Side-chain changes in a minibinder against a Brevundimonas DUF3168 protein

The site on the DUF3168 domain-containing protein from Brevundimonas sp. posed a mixed chemical problem. Nonpolar side chains from a helix and neighbouring strands lay beside arginines and exposed backbone, so a binder had to cover a greasy surface while accommodating polar groups. All structures and binding outcomes here were computed, and none came from an assay.

Target sequence: YPNLRIGRSQSRPVAADACGIEHTLTLHCVSRFAGTEEARAICAAVRARIEEAVLEADGVKTVSLRATFVDVFRSQDLRRTYGVIRVRAITEDI

Starting 66-residue minibinder: GSYVIVEEDTGLVITPGNLDEARRKIEALKERAKREPKNPLLPVRVLMLYILLSVMEDVEKREENQ

Computed backbone of the complex, before any changes:
Amino acid sequence: YPNLRIGRSQSRPVAADACGIEHTLTLHCVSRFAGTEEARAICAAVRARIEEAVLEADGVKTVSLRATFVDVFRSQDLRRTYGVIRVRAITEDI
Amino acid sequence: GSYVIVEEDTGLVITPGNLDEARRKIEALKERAKREPKNPLLPVRVLMLYILLSVMEDVEKREENQ
């Protein structure tokens, strides 16, 4: 531990932009540290990197990339702490 | 430290002790994304993998310097 996971995603056209595609995906962190501190630190570091990042790919341009939601909470049995980061990326075809 | 990074869509798994291999796997996926321009989600997942790896590398560096 910790375990990090890039989870499910959804993609849909941007209603106001015929060329843009909106991608939403979720990042997960599972921590066994006693308390929320480890998960919070990891999620904060991930969010910071997302906000600094530039997506580079041939044939795809990134219009935006941001973390739209971050939450940290304990499991029901208090043995684990979960971190969840929702990421929104808008790409355009070239 | 003992961590795991899993990319659920591709099944790619990164563990500690394989840092050079982890970077090669991510770069290989990045090269695959160039050959699949119809899949704009794949570059996004590559970027997420790189970001998560970078965070865990920094965590390990801080633990070494204590």
């Amino acid at each position: 531990y910790p375990n990090l996971r890039i989870g499910r995603s959804q993609s849909r056209p941007v209603a106001a932009d015929a060329c843009g595609i909106e991608h939403t995906l979720t990042l997960h962190c599972v921590s066994r540290f006693a308390g929320t501190e480890e998960a919070r630190a990891i999620c904060a570091a991930v969010r910071a990197r997302i906000e600094e990042a530039v997506l580079e790919a041939d044939g795809v341009k990134t219009v935006s990339l941001r973390a739209t939601f971050v939450d940290v909470f304990r499991s029901q049995d208090l043995r684990r702490t979960y971190g969840v980061i929702r990421v929104r990326a808008i790409t355009e075809d070239i | 430290g003992s961590y795991v990074i899993v990319e659920e869509d591709t099944g790619l798994v990164i563990t500690p002790g394989n840092l050079d291999e982890a970077r090669r796997k991510i770069e290989a996926l990045k090269e695959r994304a160039k050959r699949e321009p119809k899949n704009p989600l794949l570059p996004v997942r590559v970027l997420m993998l790189y970001i998560l790896l970078s965070v865990m590398e920094d965590v390990e560096k801080r633990e070494e310097n204590q």

Each design was compared with its parent, the best design up to that point. All changes were made in the binder.

When V4E was introduced, the predicted complex was about as tight as the parent's. The glutamate kept this loop residue's backbone hydrogen bonds to target P2 and L4 and added a hydrogen bond to target N3. Binder R45 meanwhile lost one to target S9, and the change was not kept.

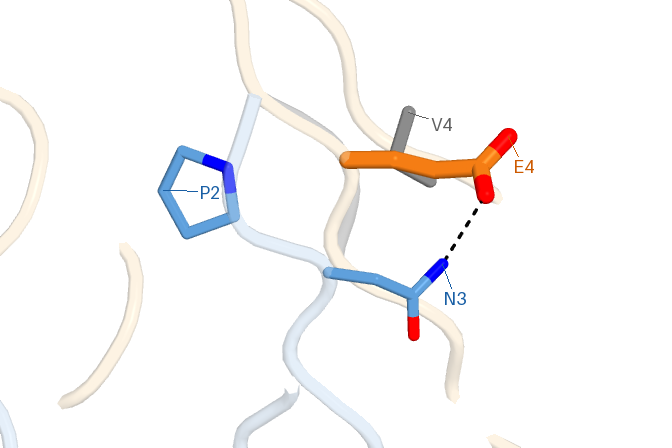
V4E beside target P2 and N3, with the old side chain gray, the new one orange and target residues blue. Throughout, dashed lines are the polar contacts of just the one model drawn; the description keeps to bonds found in a majority of the models.

Engineered together into the parent, L41Y and V55L greatly loosened predicted binding. Both lay in the binder's second helix. The tyrosine touched target S11 instead of S9 and H23, while the leucine kept target V46 and R49 but lost I42 and A45. Either larger side chain may have fitted poorly, and the pair was dropped.

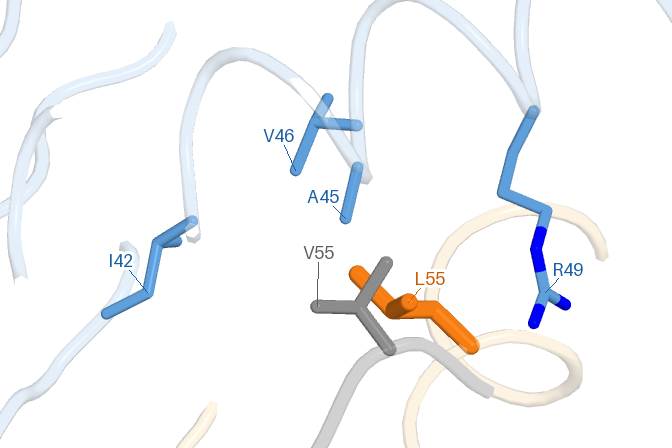
V55L with target I42, A45, V46 and R49.

The Y3L design was predicted to be essentially indistinguishable from the parent. The loop tyrosine had rested on target P2, and leucine also reached target N3 and L4. Binder I5 lost its contact with target L4, however, and the change was set aside.

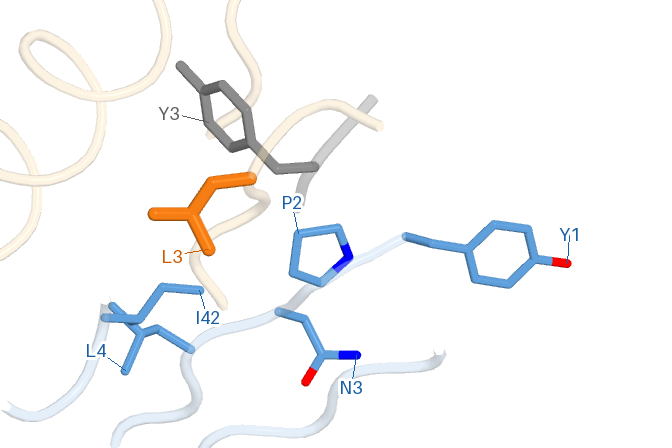
Y3L with target Y1, P2, N3, L4 and I42.

In the V55M design, predicted recognition of the target was poorer than in the parent. Methionine retained target A45, V46 and R49 but, like leucine, lost I42. Compact valine probably sat better against the target helix than a longer chain, and it stayed.

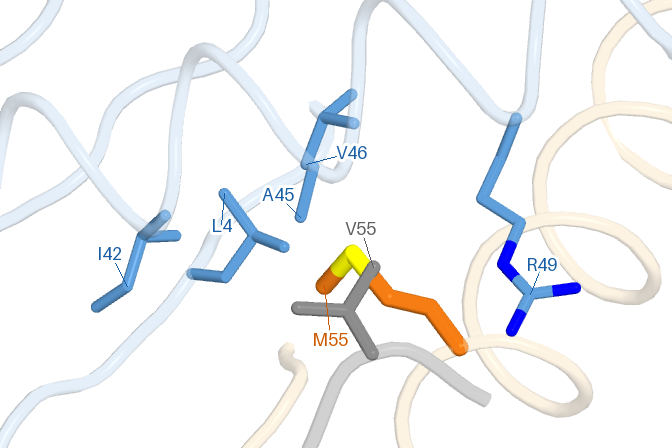
V55M with target L4, I42, A45, V46 and R49.

Modelled binding after I51P and D58E was far worse than that of the parent. Isoleucine had lain against target V46, R49 and I50, whereas proline only grazed R49 and L55. The glutamate preserved aspartate's salt bridge to target R49. Lost packing and proline's tendency to break helices made I51P the likelier cause, though it was not tried alone. Neither change was kept.

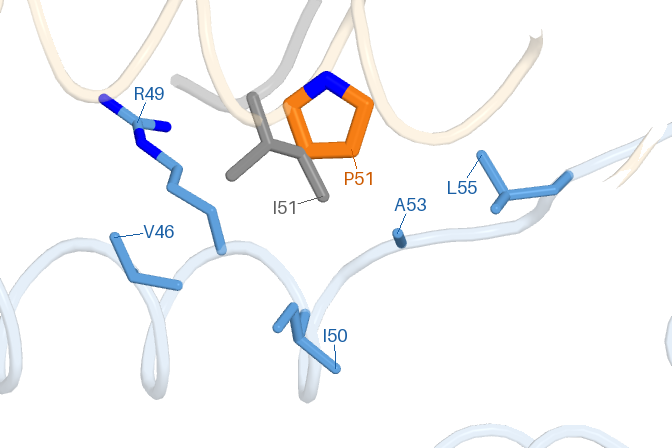
I51P with target V46, R49, I50, A53 and L55.

Predicted binding by the design carrying L41V and M48R trailed the parent's by a wide margin. It yielded no reliable bound structure and was discarded. In the parent, binder L41 had touched target S9 and H23, and binder M48 had nestled among target I6, L27, I50, L65 and V87. Burying a charge in that nonpolar pocket would be costly, although the smaller valine may also have contributed.

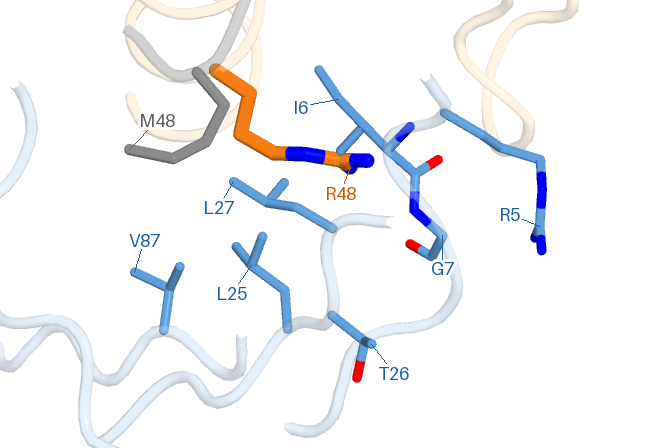
M48R laid onto the parent's pose, with target R5, I6, G7, L25, T26, L27 and V87.

With V44I introduced, the predicted complex was about as tight as before. This helix residue exchanged target L25 and A89 for H23 and L55. The surface apparently accepted either branched nonpolar side chain, and valine was retained.

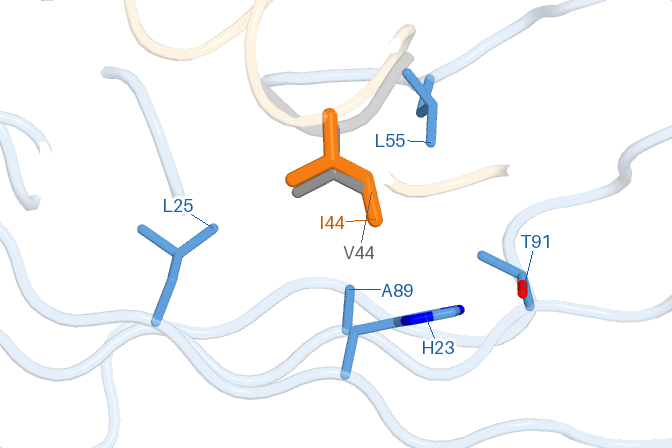
V44I with target H23, L25, L55, A89 and T91.

Engineered into the parent, V6A preserved predicted binding but was not adopted. Valine and alanine in this binder strand made the same backbone hydrogen bonds to target L4 and I6, which suggested that the side chain mattered little.

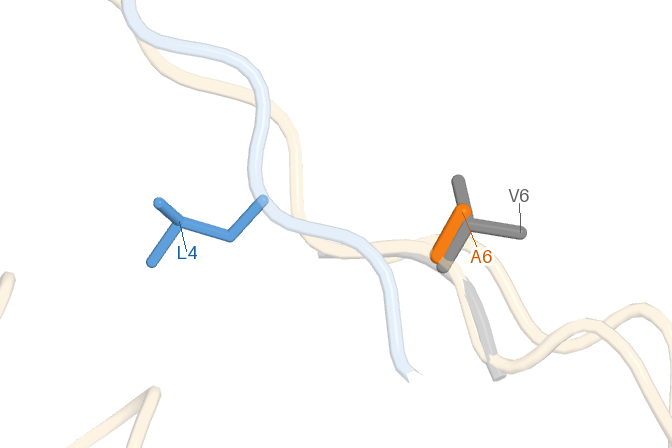
V6A with target L4.

S54Q was predicted to bind much like the parent. The helix serine had hydrogen bonded to target R49, and glutamine lay against that arginine instead. The hydrogen bond thus seemed replaceable, but serine stayed.

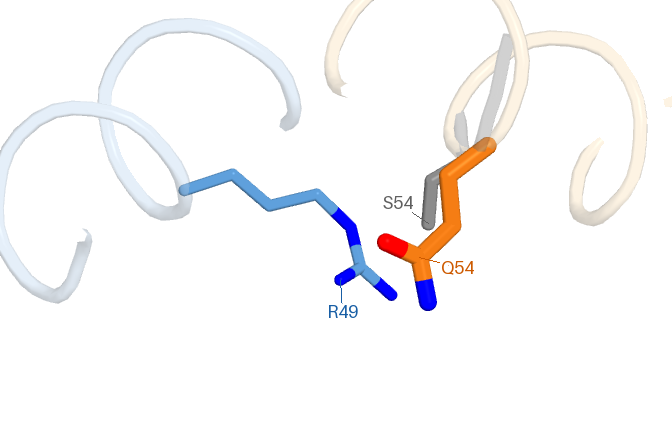
S54Q with target R49.

In the V6K design, predicted recognition was about equal to the parent's. Even a long, charged side chain left the backbone pairing with target L4 and I6 intact, again suggesting a main-chain role. The change was not kept.

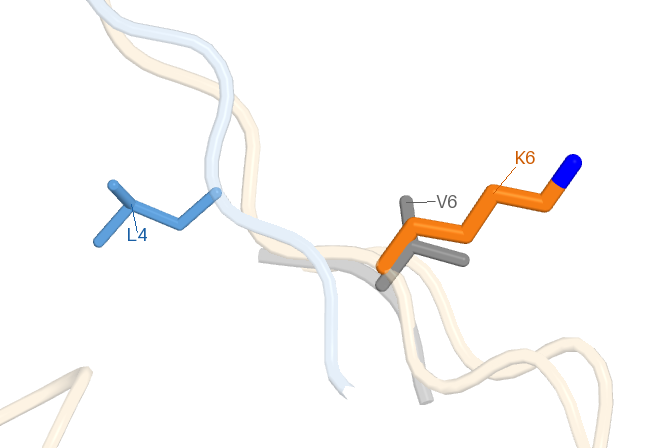
V6K with target L4.

Modelled binding after V4M was better than that of the parent. Methionine maintained the backbone bonds to target P2 and L4 and added packing against N3, while binder R45 gained a hydrogen bond to the backbone of target I6. Since glutamate had reached N3 without benefit, nonpolar coverage may have been what helped. This design became the parent.

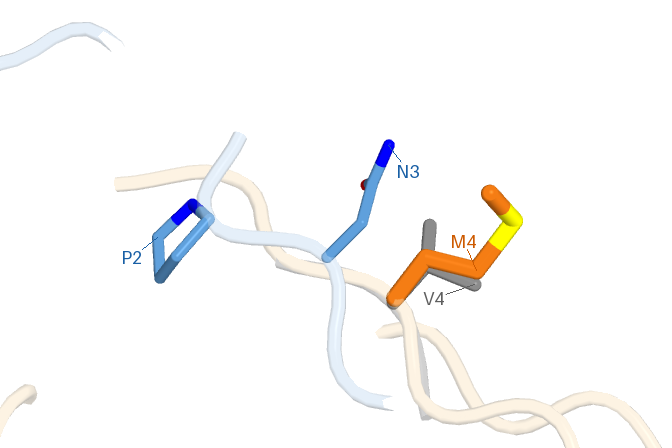
V4M with target P2 and N3.

Predicted binding by the L41I design surpassed that of the parent. Isoleucine touched target S9 and H23 just as leucine had, so the contacts did not explain the gain. The change was carried forward with V4M.

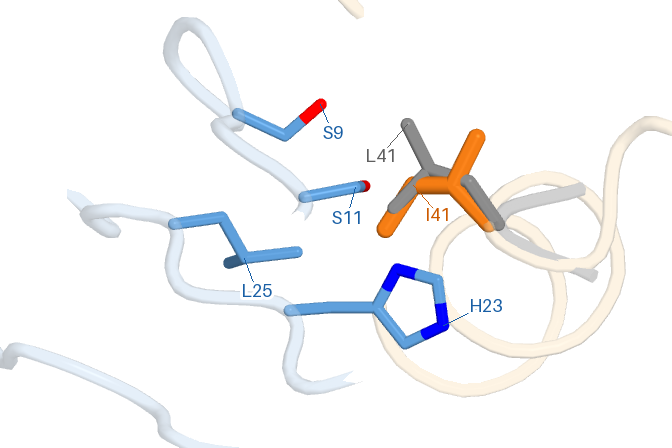
L41I with target S9, S11, H23 and L25.

When E8Y and I41L were introduced, the predicted complex was tighter. The loop glutamate had formed a salt bridge with target R5, paired with the backbone of I6 and touched G7. Tyrosine instead lay against target R8, an arrangement that suits an aromatic ring and an arginine. The restored leucine touched target Q10 and L25 as well as S9 and H23.

The pose also shifted, with binder M4 releasing the backbone of target P2 and L4 and binder I5 pairing with target S11. This design became the parent. It differed from the earlier V4M design only by E8Y, which pointed to the tyrosine as the source of the gain.

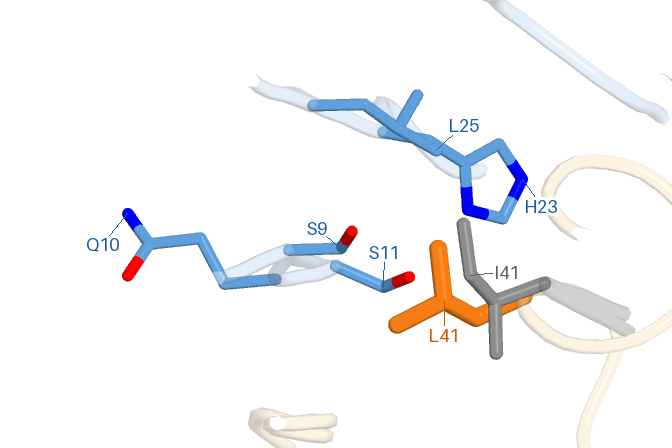
I41L with target S9, Q10, S11, H23 and L25.

Engineered into this parent, V55P sharply loosened predicted binding and was rejected. Valine had covered target L4, A45, V46 and R49, but proline reached only R49 and probably distorted the helix. The pose moved, separating binder I5 from target S11 and binder V6 from target R8.

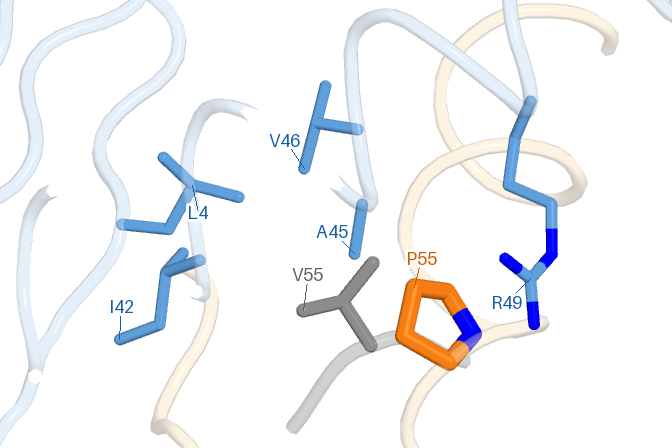
V55P with target L4, I42, A45, V46 and R49.

E63T was predicted to bind far more loosely than the parent. The glutamate, near the end of the second helix, had only brushed target P2, and threonine made no consistent contact. The pose shifted, losing binder I5's pairing with target S11 and regaining some starting contacts. So small a local contact did not account for the large effect. The change was dropped.

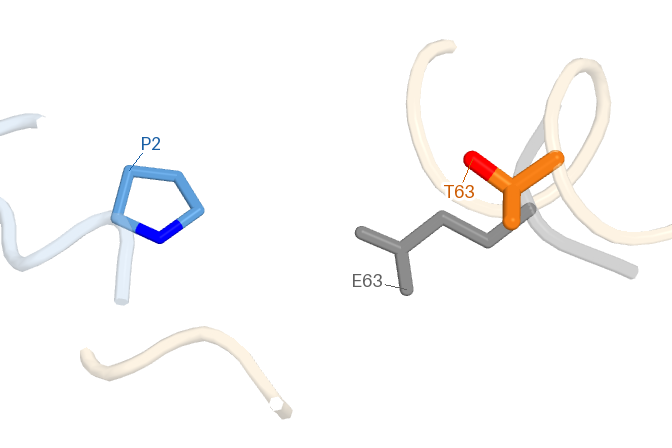
E63T with target P2.

In the design with D9K and I14A, both in a loop, predicted recognition was poorer than in the parent. Aspartate had formed a salt bridge with target R5 and touched G7, whereas lysine merely skimmed target R8. Alanine kept isoleucine's backbone bond to target L4. Reversing a charge beside arginines was a plausible cause, but the changes were not separated, and neither was kept.

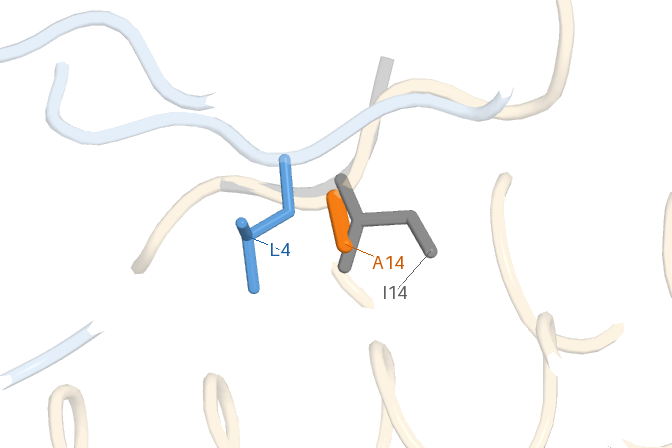
I14A with target L4.

The best design overall carried V4M and E8Y, with position 41 back at leucine. It had a confidently modelled interface and was predicted to bind far better than the starting design.

Final sequence: GSYMIVEYDTGLVITPGNLDEARRKIEALKERAKREPKNPLLPVRVLMLYILLSVMEDVEKREENQ

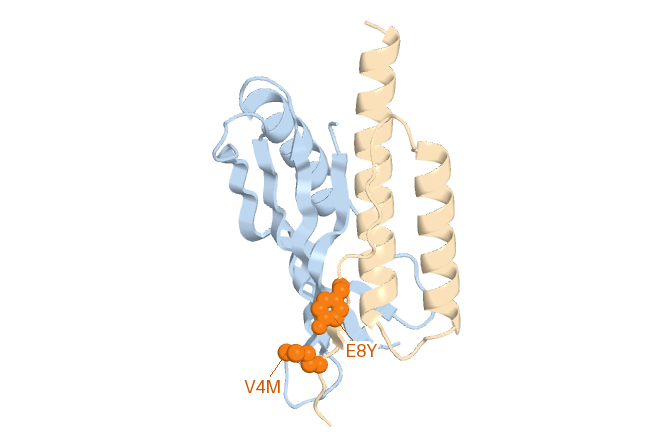
The final complex, with the target pale blue, the binder pale orange and side chains that differ from the start as orange spheres.

The predictions favored a nonpolar helix face on the target's greasy surface. Binder M48 filled the pocket of target L27, I50, L65 and V87, with binder L47, I51 and L52 covering the surface nearby. Valine was preferred at binder position 55, and leucine or isoleucine suited position 41. At the polar rim, binder R45 hydrogen bonded to target G7 and S9, and aspartates at binder positions 9 and 58 paired with target R5 and R49.

Along the target's first strand, the predictions favored backbone pairing, finally through binder I5, E7 and I14, and a tyrosine at binder position 8 against target R8. Binder positions 3, 6, 44 and 54 tolerated the changes tried in the starting pose. The predictions argued against longer side chains or proline at position 55 and threonine at position 63. Less certainly, because these changes came in pairs, they also disfavored proline at position 51, a buried charge at position 48 and a positive charge at position 9.